The target is a DUF309 domain-containing protein from the archaeon Acidianus, and the sequence used here may be just one domain of it. The site is a mostly helical surface, rich in aromatic and aliphatic side chains and bordered by charged ones.

Target sequence: MERKIYFYDKEKYFPLIKQFLRERGINVIDVRLCKYMEVDAEGNVEDILGKANFIVDTKNLEEGNFFYLFSEGRFWEAHESLEKIWRTKDGKEKDFQQSLILIATAMLKYCKGEKDIAFKLIMNAREILGKTTNNELLEFLKNIIVQK

The starting design is a 91-residue minibinder: MKDFEDLSPEEKEEVLQKLKNIFTLLATIYIMELMGEPDLTKEEAKEKIREKAESVKKSFPFTDEMKKIIDEAYQAGIKNLDILGFNDEEQ

Predicted structure:
Amino acid sequence: MERKIYFYDKEKYFPLIKQFLRERGINVIDVRLCKYMEVDAEGNVEDILGKANFIVDTKNLEEGNFFYLFSEGRFWEAHESLEKIWRTKDGKEKDFQQSLILIATAMLKYCKGEKDIAFKLIMNAREILGKTTNNELLEFLKNIIVQK
Amino acid sequence: MKDFEDLSPEEKEEVLQKLKNIFTLLATIYIMELMGEPDLTKEEAKEKIREKAESVKKSFPFTDEMKKIIDEAYQAGIKNLDILGFNDEEQ
Repeated sequence: MERKIYFYDKEKYFPLIKQFLRERGINVIDVRLCKYMEVDAEGNVEDILGKANFIVDTKNLEEGNFFYLFSEGRFWEAHESLEKIWRTKDGKEKDFQQSLILIATAMLKYCKGEKDIAFKLIMNAREILGKTTNNELLEFLKNIIVQK
Repeated sequence: MKDFEDLSPEEKEEVLQKLKNIFTLLATIYIMELMGEPDLTKEEAKEKIREKAESVKKSFPFTDEMKKIIDEAYQAGIKNLDILGFNDEEQ
């Protein structure tokens, strides 16, 4: 069975849902509760929980579409979209990608109720992103928006 | 150095997407800082986010297109308050 992410309304969540699905033959990798209830699993989840709002095959993740995924509250996918890219960068670009990964991780931790960890990650990202973003914004403005 | 209006359609889109990415990150960091403040309500947080967006738009002579992108980034952040359950998930 291929690994897919089944997206349900958040309100469909209930405690012990992982155990409930596993008892019915589903190989549950994770259940994430942020904007959606995301059931990351192998098996026919829809036979048990009903029709999903939509389904994503994990072989078809949208690489390089971080900010779309992030703005949609799909923080695990946003995080995964950057892991390969981050490893191929160096210098200041790697720092920028690291700040993005930290923000996505922070949102995942916050959704799990690990708020202290989430805020620590945000503070680290703020330091990196503030310096990187200020430099990139100035370079961007010098080169593209206002020139004379 | 080129003015924004002199850019090709492809170059313009790249600039606008990068601007959106930068302000989405800045908005998200600000919002998470607000969520760490005790006694701040969701409506107070939303107002602070709107005020921040106005302050950002005034900090530099952005074009109308760029200002729209800044608004979109900060509005996405307000939407994220509902995702993260700012004070509204207490039972």

The binder's second helix lies along the site, with Leu25 against the target's Phe96, Leu100, Ile103 and Leu129, and Met32 against the target's Met107, Tyr110, Phe119 and Ile122. Its fourth helix reaches the target's Cys34, Lys35, Glu72 and Tyr110.

All structures and effects on binding described here are computed, and none is measured. Each design makes one or more swaps in the baseline, the best binder up to that point, and is compared with it.

## Design 1: T24L

With T24L, predicted affinity rises sharply. Binder Thr24, on the second helix, rests against target Phe67 and Phe70. Leucine keeps both and also reaches Phe66, while binder Ile29 picks up target Ile122. A larger side chain with no hydroxyl to bury probably suits this aromatic cluster better. The swap enters the baseline.

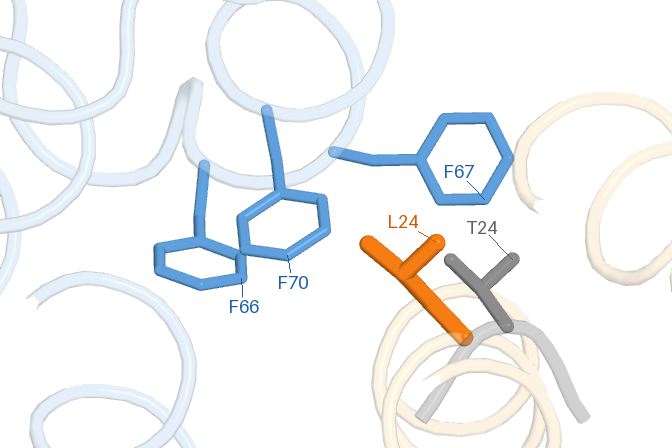
T24L beside target Phe66, Phe67 and Phe70, with the old side chain in gray, the new one in orange and target residues in blue. These views use one predicted model apiece and draw its polar contacts as dashes; the text goes by what most predictions agree on, which may be fewer bonds.

## Design 2: F60G+K79R

F60G+K79R leaves predicted affinity about level. Glycine removes the contact between the binder's loop residue Phe60 and target Lys142. On the fourth helix, Lys79 forms a salt bridge with target Glu72 but sits near the like-charged Lys35, whereas arginine does neither and only grazes Ser71. The lost attraction and the relieved repulsion may offset each other. Neither swap is kept.

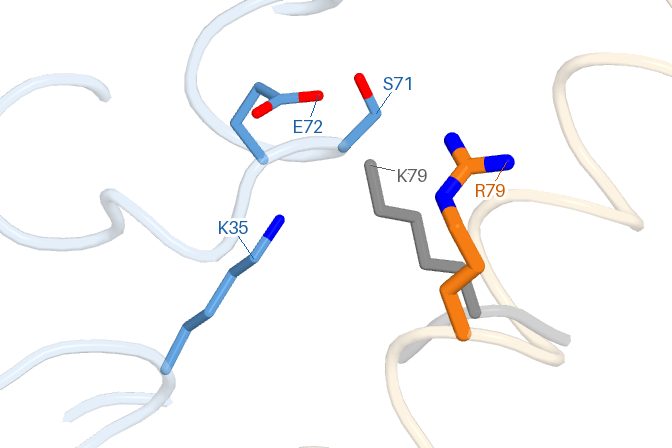
K79R with target Lys35, Ser71 and Glu72.

## Design 3: N21I+M35F

N21I+M35F is predicted to weaken binding. Binder Asn21 touches target Phe96 and Leu100, and isoleucine trades Phe96 for Phe66. Farther along the second helix, Met35 meets target Tyr110 and Phe119, but phenylalanine retains only Tyr110. A rigid ring may fit there less well than flexible methionine, though either swap could be responsible. The baseline stands.

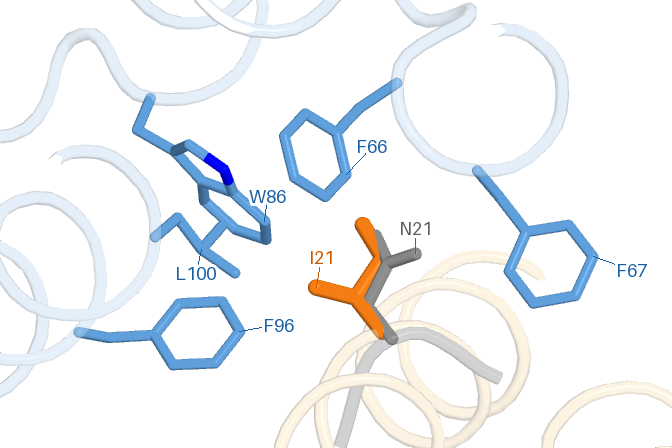
N21I among target Phe66, Phe67, Trp86, Phe96 and Leu100.

## Design 4: V15A+I22L

The modelled interaction gets stronger with V15A+I22L, both on the binder's second helix. Position 15 only brushes target Ile144 as either valine or alanine, and position 22 meets target Phe96, Phe140 and Leu141 as either isoleucine or leucine. These unchanged contacts do not explain the gain. Both new residues favor a helix more than their β-branched predecessors, which may help. The pair is carried forward.

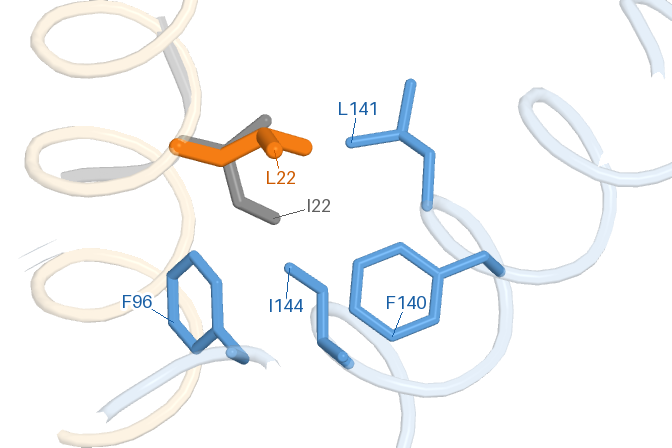
I22L with target Phe96, Phe140, Leu141 and Ile144.

## Design 5: F86E+E90M

F86E+E90M is expected to enhance affinity. Neither Phe86 nor Glu90, near the end of the binder's fourth helix, has a lasting contact with the target. Now Glu86 forms a salt bridge with target Lys10, and Met90 lies against the same residue. Lysine offers both a charged tip and a hydrocarbon stem, so the swaps plausibly complement each other, although their shares cannot be separated. Both join the baseline.

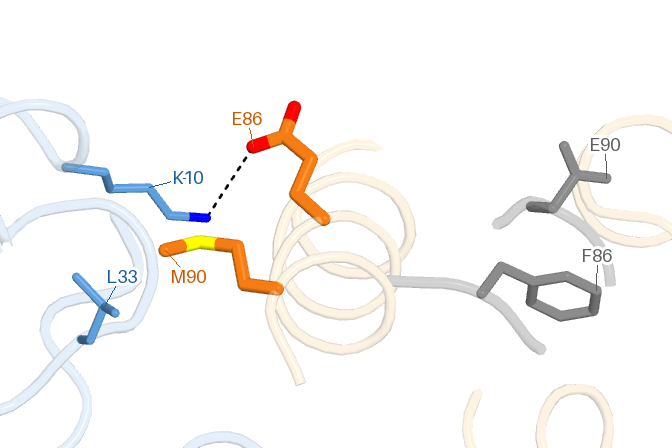
F86E+E90M near target Lys10 and Leu33, with the old binder laid onto the new pose.

## Design 6: E33R

Predicted affinity falls steeply with E33R. Binder Glu33, on the second helix, forms a salt bridge with target Arg126. Arginine touches target Met123 but puts a positive charge beside Arg126, and turning attraction into repulsion is the likely cost.

Contacts also change earlier in the helix, where binder Lys18, Lys20 and Asn21 let go of target Glu93, Phe67 and Leu100, respectively. Glu33 stays.

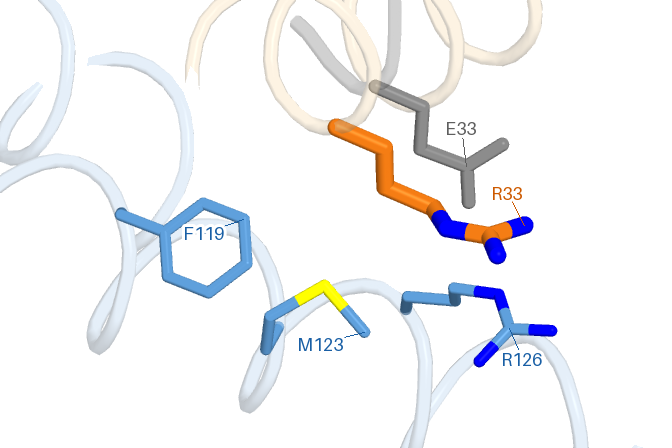
E33R with target Phe119, Met123 and Arg126.

## Design 7: E33Q+F60G

E33Q+F60G is predicted to weaken binding greatly. Binder Gln33 touches target Met123 and hydrogen-bonds to Arg126, but cannot form the salt bridge. Gly60 gives up a faint contact with target Leu138. The binder also moves on the target, again losing those contacts of Lys18, Lys20 and Asn21.

Since F60G was tolerated in design 2, albeit alongside another swap, the missing charge at 33 is the likelier cause. The baseline is unchanged.

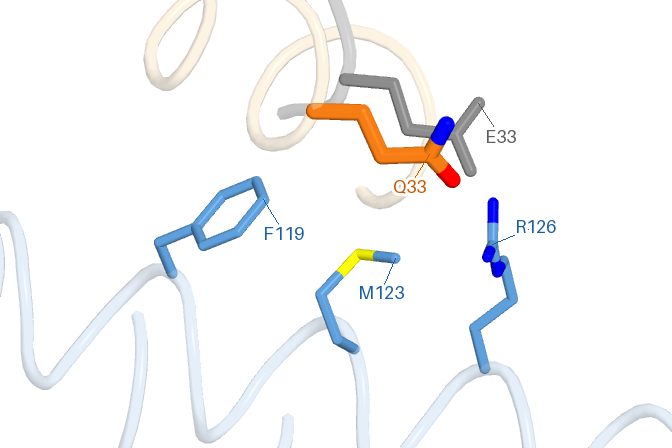
E33Q with target Phe119, Met123 and Arg126.

## Design 8: Y74F

With Y74F, the modelled interaction gets much weaker. Position 74, on the binder's fourth helix, makes no persistent target contact with either ring, so direct contacts cannot explain the result. Binder Phe4 gains target Ile145 and Val146, while the same contacts of Lys18, Lys20 and Asn21 disappear. The tyrosine hydroxyl might support the binder's own fold, but that is conjecture. Tyr74 is retained.

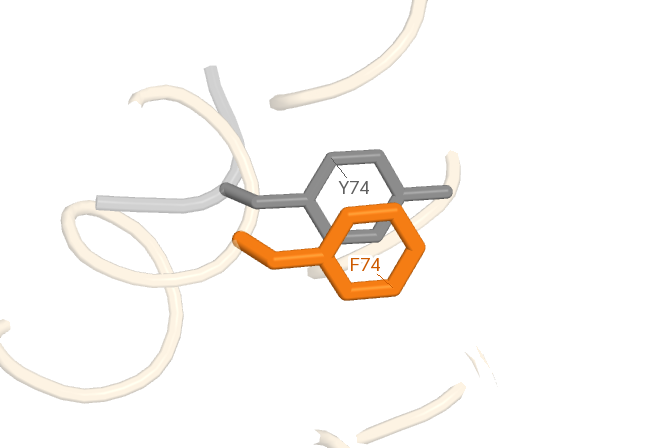
Y74F, with no target residue close enough to be drawn.

## Design 9: E86Q+D88E

E86Q+D88E is expected to reduce affinity substantially. On the binder's fourth helix, Gln86 replaces the salt bridge to target Lys10 with a hydrogen bond. Asp88 touches and hydrogen-bonds to target Tyr110 while pairing with Lys115, and the longer glutamate keeps the Lys115 bridge but loses Tyr110.

The binder settles differently, with the familiar losses at Lys18, Lys20 and Asn21. Charge at 86, side-chain length at 88, or both may matter. Neither swap is adopted.

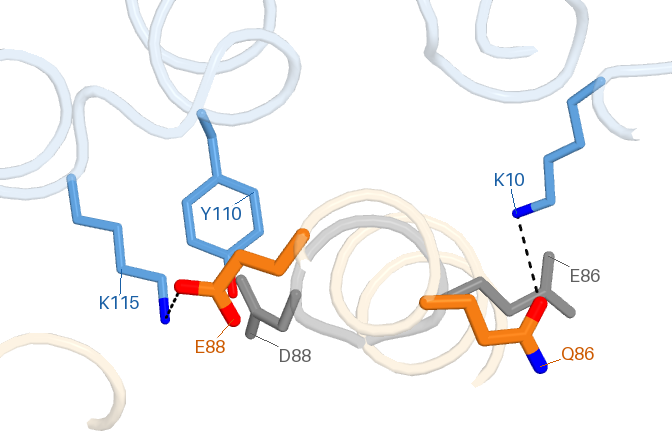
E86Q+D88E with target Lys10, Tyr110 and Lys115.

## Design 10: K18R+L24M

Predicted affinity decreases markedly with K18R+L24M. Binder Lys18 pairs with target Glu93 and leans on Phe140, whereas arginine, despite its matching charge, contacts Ile144 instead. Binder Met24 keeps target Phe70 and adds Ser71, but leaves Phe66 and Phe67.

Each swap gives up plausibly useful contacts, and new ones between binder Asn87 and target Cys34 evidently do not compensate. The baseline holds.

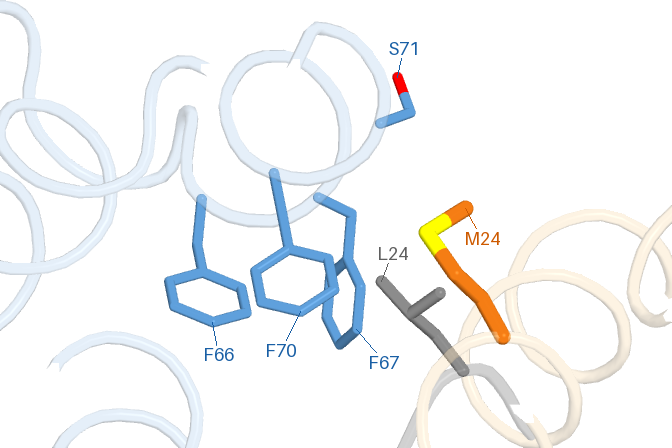
L24M with target Phe66, Phe67, Phe70 and Ser71.

## Design 11: L25R+I83Y

For L25R+I83Y, predicted affinity falls. Binder Leu25 sits among target Phe96, Ser99, Leu100, Ile103 and Leu129. Arginine loses Ile103, though it hydrogen-bonds to Ser99 and forms a salt bridge with Glu136. On the fourth helix, Tyr83 adds target Phe75 to the Cys34 and Lys35 contacts of isoleucine, while binder Asp88 loses target Tyr110.

Placing a charge in a greasy pocket may cost more than the new bonds return, but the tyrosine could also contribute. Both swaps are dropped.

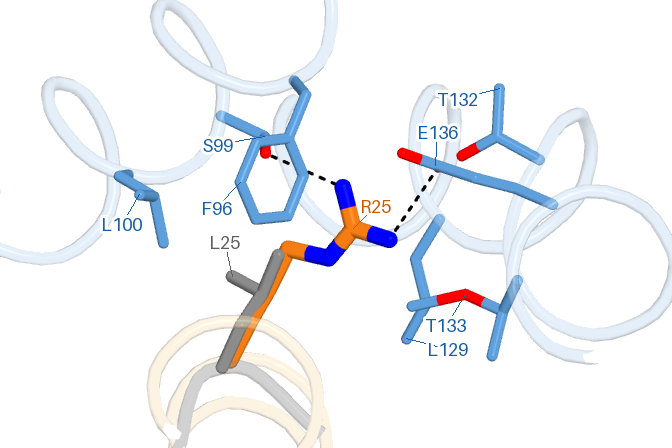
L25R with target Phe96, Ser99, Leu100, Leu129, Thr132, Thr133 and Glu136.

## Design 12: A76G

A76G makes little difference to predicted affinity. Glycine removes the contact between Ala76, on the binder's fourth helix, and target Ser71, and the binder repositions. The contacts of Lys18, Lys20 and Asn21 that vanished in several weaker designs vanish here too, so their loss alone is a poor explanation for those declines. The baseline keeps Ala76.

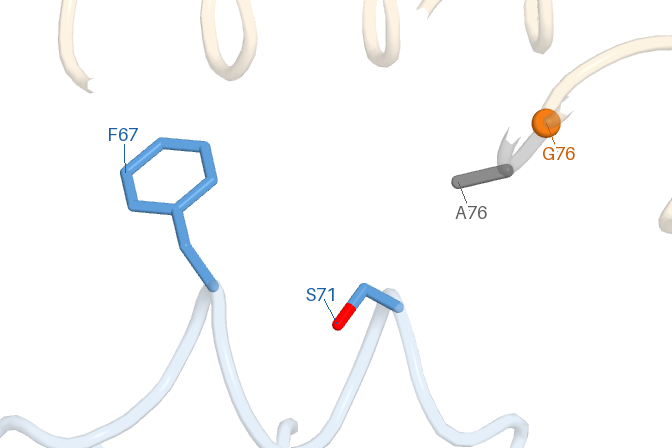
A76G beside target Phe67 and Ser71.

## Design 13: L26F

The modelled interaction gets far weaker with L26F. Binder Leu26, on the second helix, only skims target Leu129, and phenylalanine meets Thr133 instead. The recurring changes around binder Lys18, Lys20 and Asn21 appear again. The ring may be too bulky for the helix to sit well, although the contacts do not establish this. Leu26 remains.

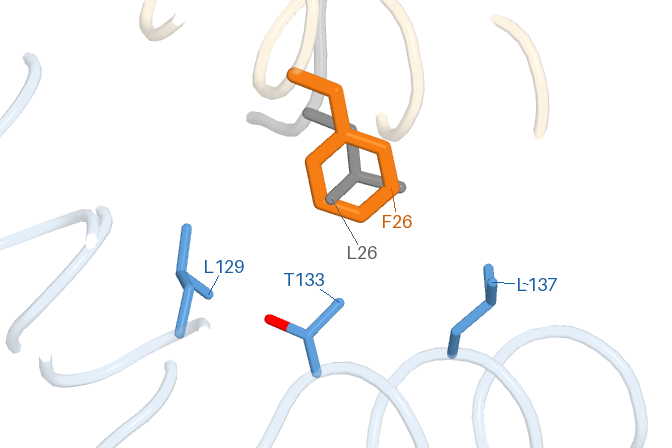
L26F with target Leu129, Thr133 and Leu137.

## Design 14: N80V

N80V is predicted to strengthen binding. Binder Asn80, on the fourth helix, hydrogen-bonds to the backbone of target Phe70 and touches Phe75. Valine gives up both interactions and nestles against Phe70, while binder Ala76 moves from target Ser71 to Phe67. A compact nonpolar group apparently serves this aromatic patch better than an amide, which must shed water to make its hydrogen bond. Val80 becomes part of the baseline.

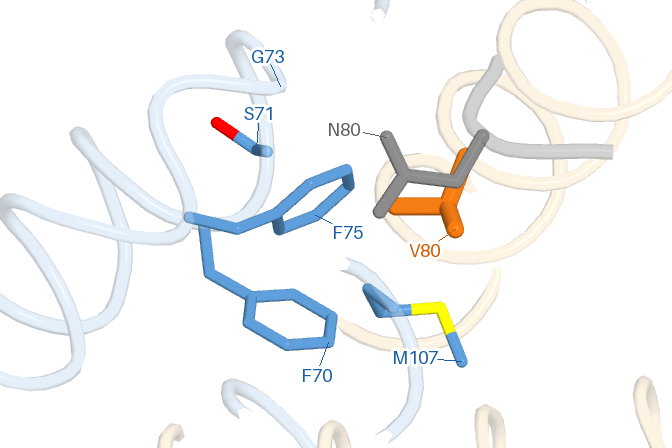
N80V with target Phe70, Ser71, Gly73, Phe75 and Met107.

## Design 15: F23G

Predicted affinity is essentially unchanged by F23G. Binder Phe23, on the second helix, rests against target Leu137, and glycine loses that contact with nothing gained elsewhere. The ring seems to add little to the modelled interface despite its size. The swap is not carried forward.

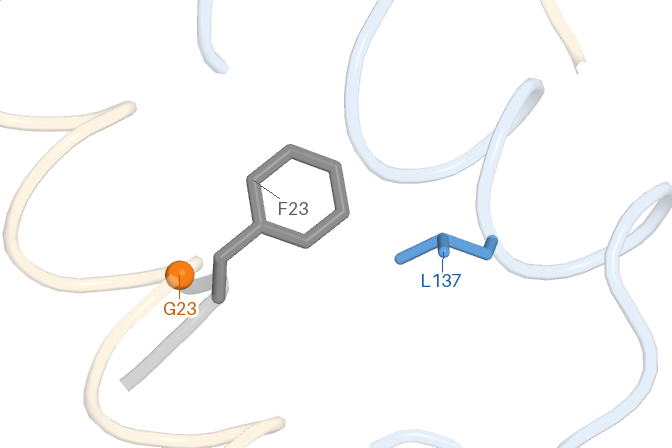
F23G beside target Leu137.

## Design 16: L22A+N87H

With L22A+N87H, the modelled interaction stays about the same. Shrinking binder Leu22 to alanine keeps target Phe96 but loses Leu137, Phe140 and Leu141. On the fourth helix, His87 preserves asparagine's contact with target Cys111 and adds hydrogen bonds to the backbones of Leu33 and Cys111. A loss at one position may balance a gain at the other, or both may matter little. The baseline stays as it is.

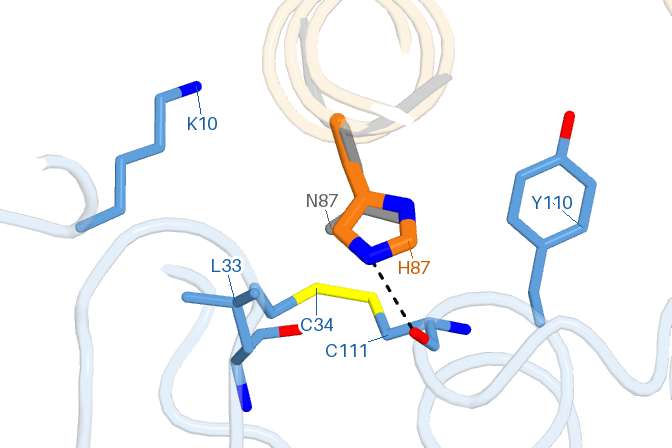
N87H with target Lys10, Leu33, Cys34, Tyr110 and Cys111.

## Design 17: L24Y+A73L

L24Y+A73L is expected to reduce affinity sharply. Binder Tyr24 meets target Phe66, Phe67 and Phe70, just as leucine does. On the fourth helix, Leu73 presses against Phe67, which alanine scarcely reaches. Meanwhile binder Lys18, Lys20 and Phe23 lose target Phe96, Phe67 and Leu137, respectively. Enlarging both side chains around Phe67 may crowd the patch, though neither is tested alone. The pair is discarded.

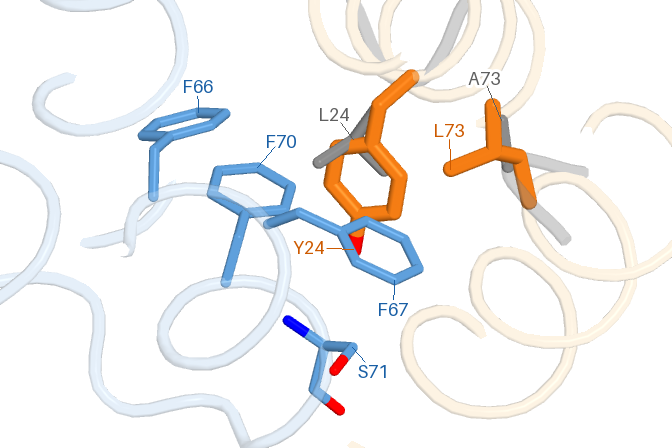
L24Y+A73L with target Phe66, Phe67, Phe70 and Ser71.

## What the predictions favor

The best binder overall is design 14, which carries V15A+I22L+T24L+N80V+F86E+E90M. Its predicted affinity is far above that of the starting design, and its interface is modelled with confidence.

Final sequence: MKDFEDLSPEEKEEALQKLKNLFLLLATIYIMELMGEPDLTKEEAKEKIREKAESVKKSFPFTDEMKKIIDEAYQAGIKVLDILGENDEMQ

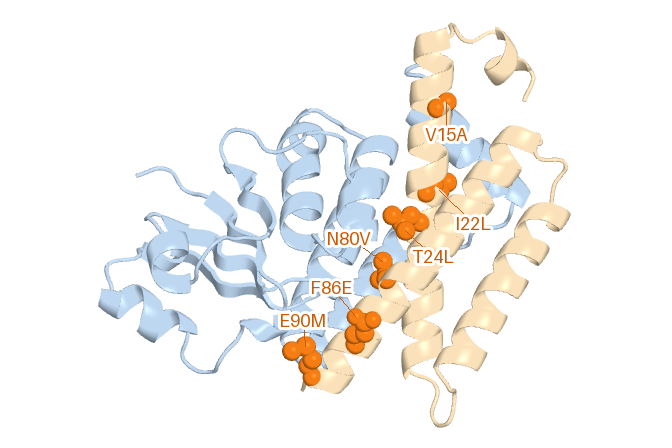
The whole final complex, with the target in pale blue, the binder in pale orange and side chains that differ from the start as orange spheres.

The predictions favor a nonpolar core of moderately sized side chains. The clearest cases are binder Leu24 against target Phe66, Phe67 and Phe70, and binder Val80 against Phe70. Binder Leu25, Thr28, Ile29 and Met32 cover the neighboring surface from target Phe96 to Leu129, though only Leu25 among them is varied. Ala15 and Leu22 help as a pair, while the rings of binder Phe23 and Phe60 appear dispensable.

Around that core, the predictions favor complementary charge, above all binder Glu33 opposite target Arg126. With less certainty, they support binder Lys18 near target Glu93 and binder Asp88 at target Tyr110 and Lys115. Binder Glu86 and Met90 help together near target Lys10, although only the methionine contact persists in the final model.

In the binder, the changes to avoid are a positive charge at 33, phenylalanine at 26 and removal of the Tyr74 hydroxyl. Paired swaps also argue, more tentatively, against neutralizing 33 or 86, placing arginine at 18 or 25, using methionine or tyrosine at 24, and adding bulk at 21, 35, 73 or 83. Across this site, matching size and charge is predicted to matter more than simply adding contacts.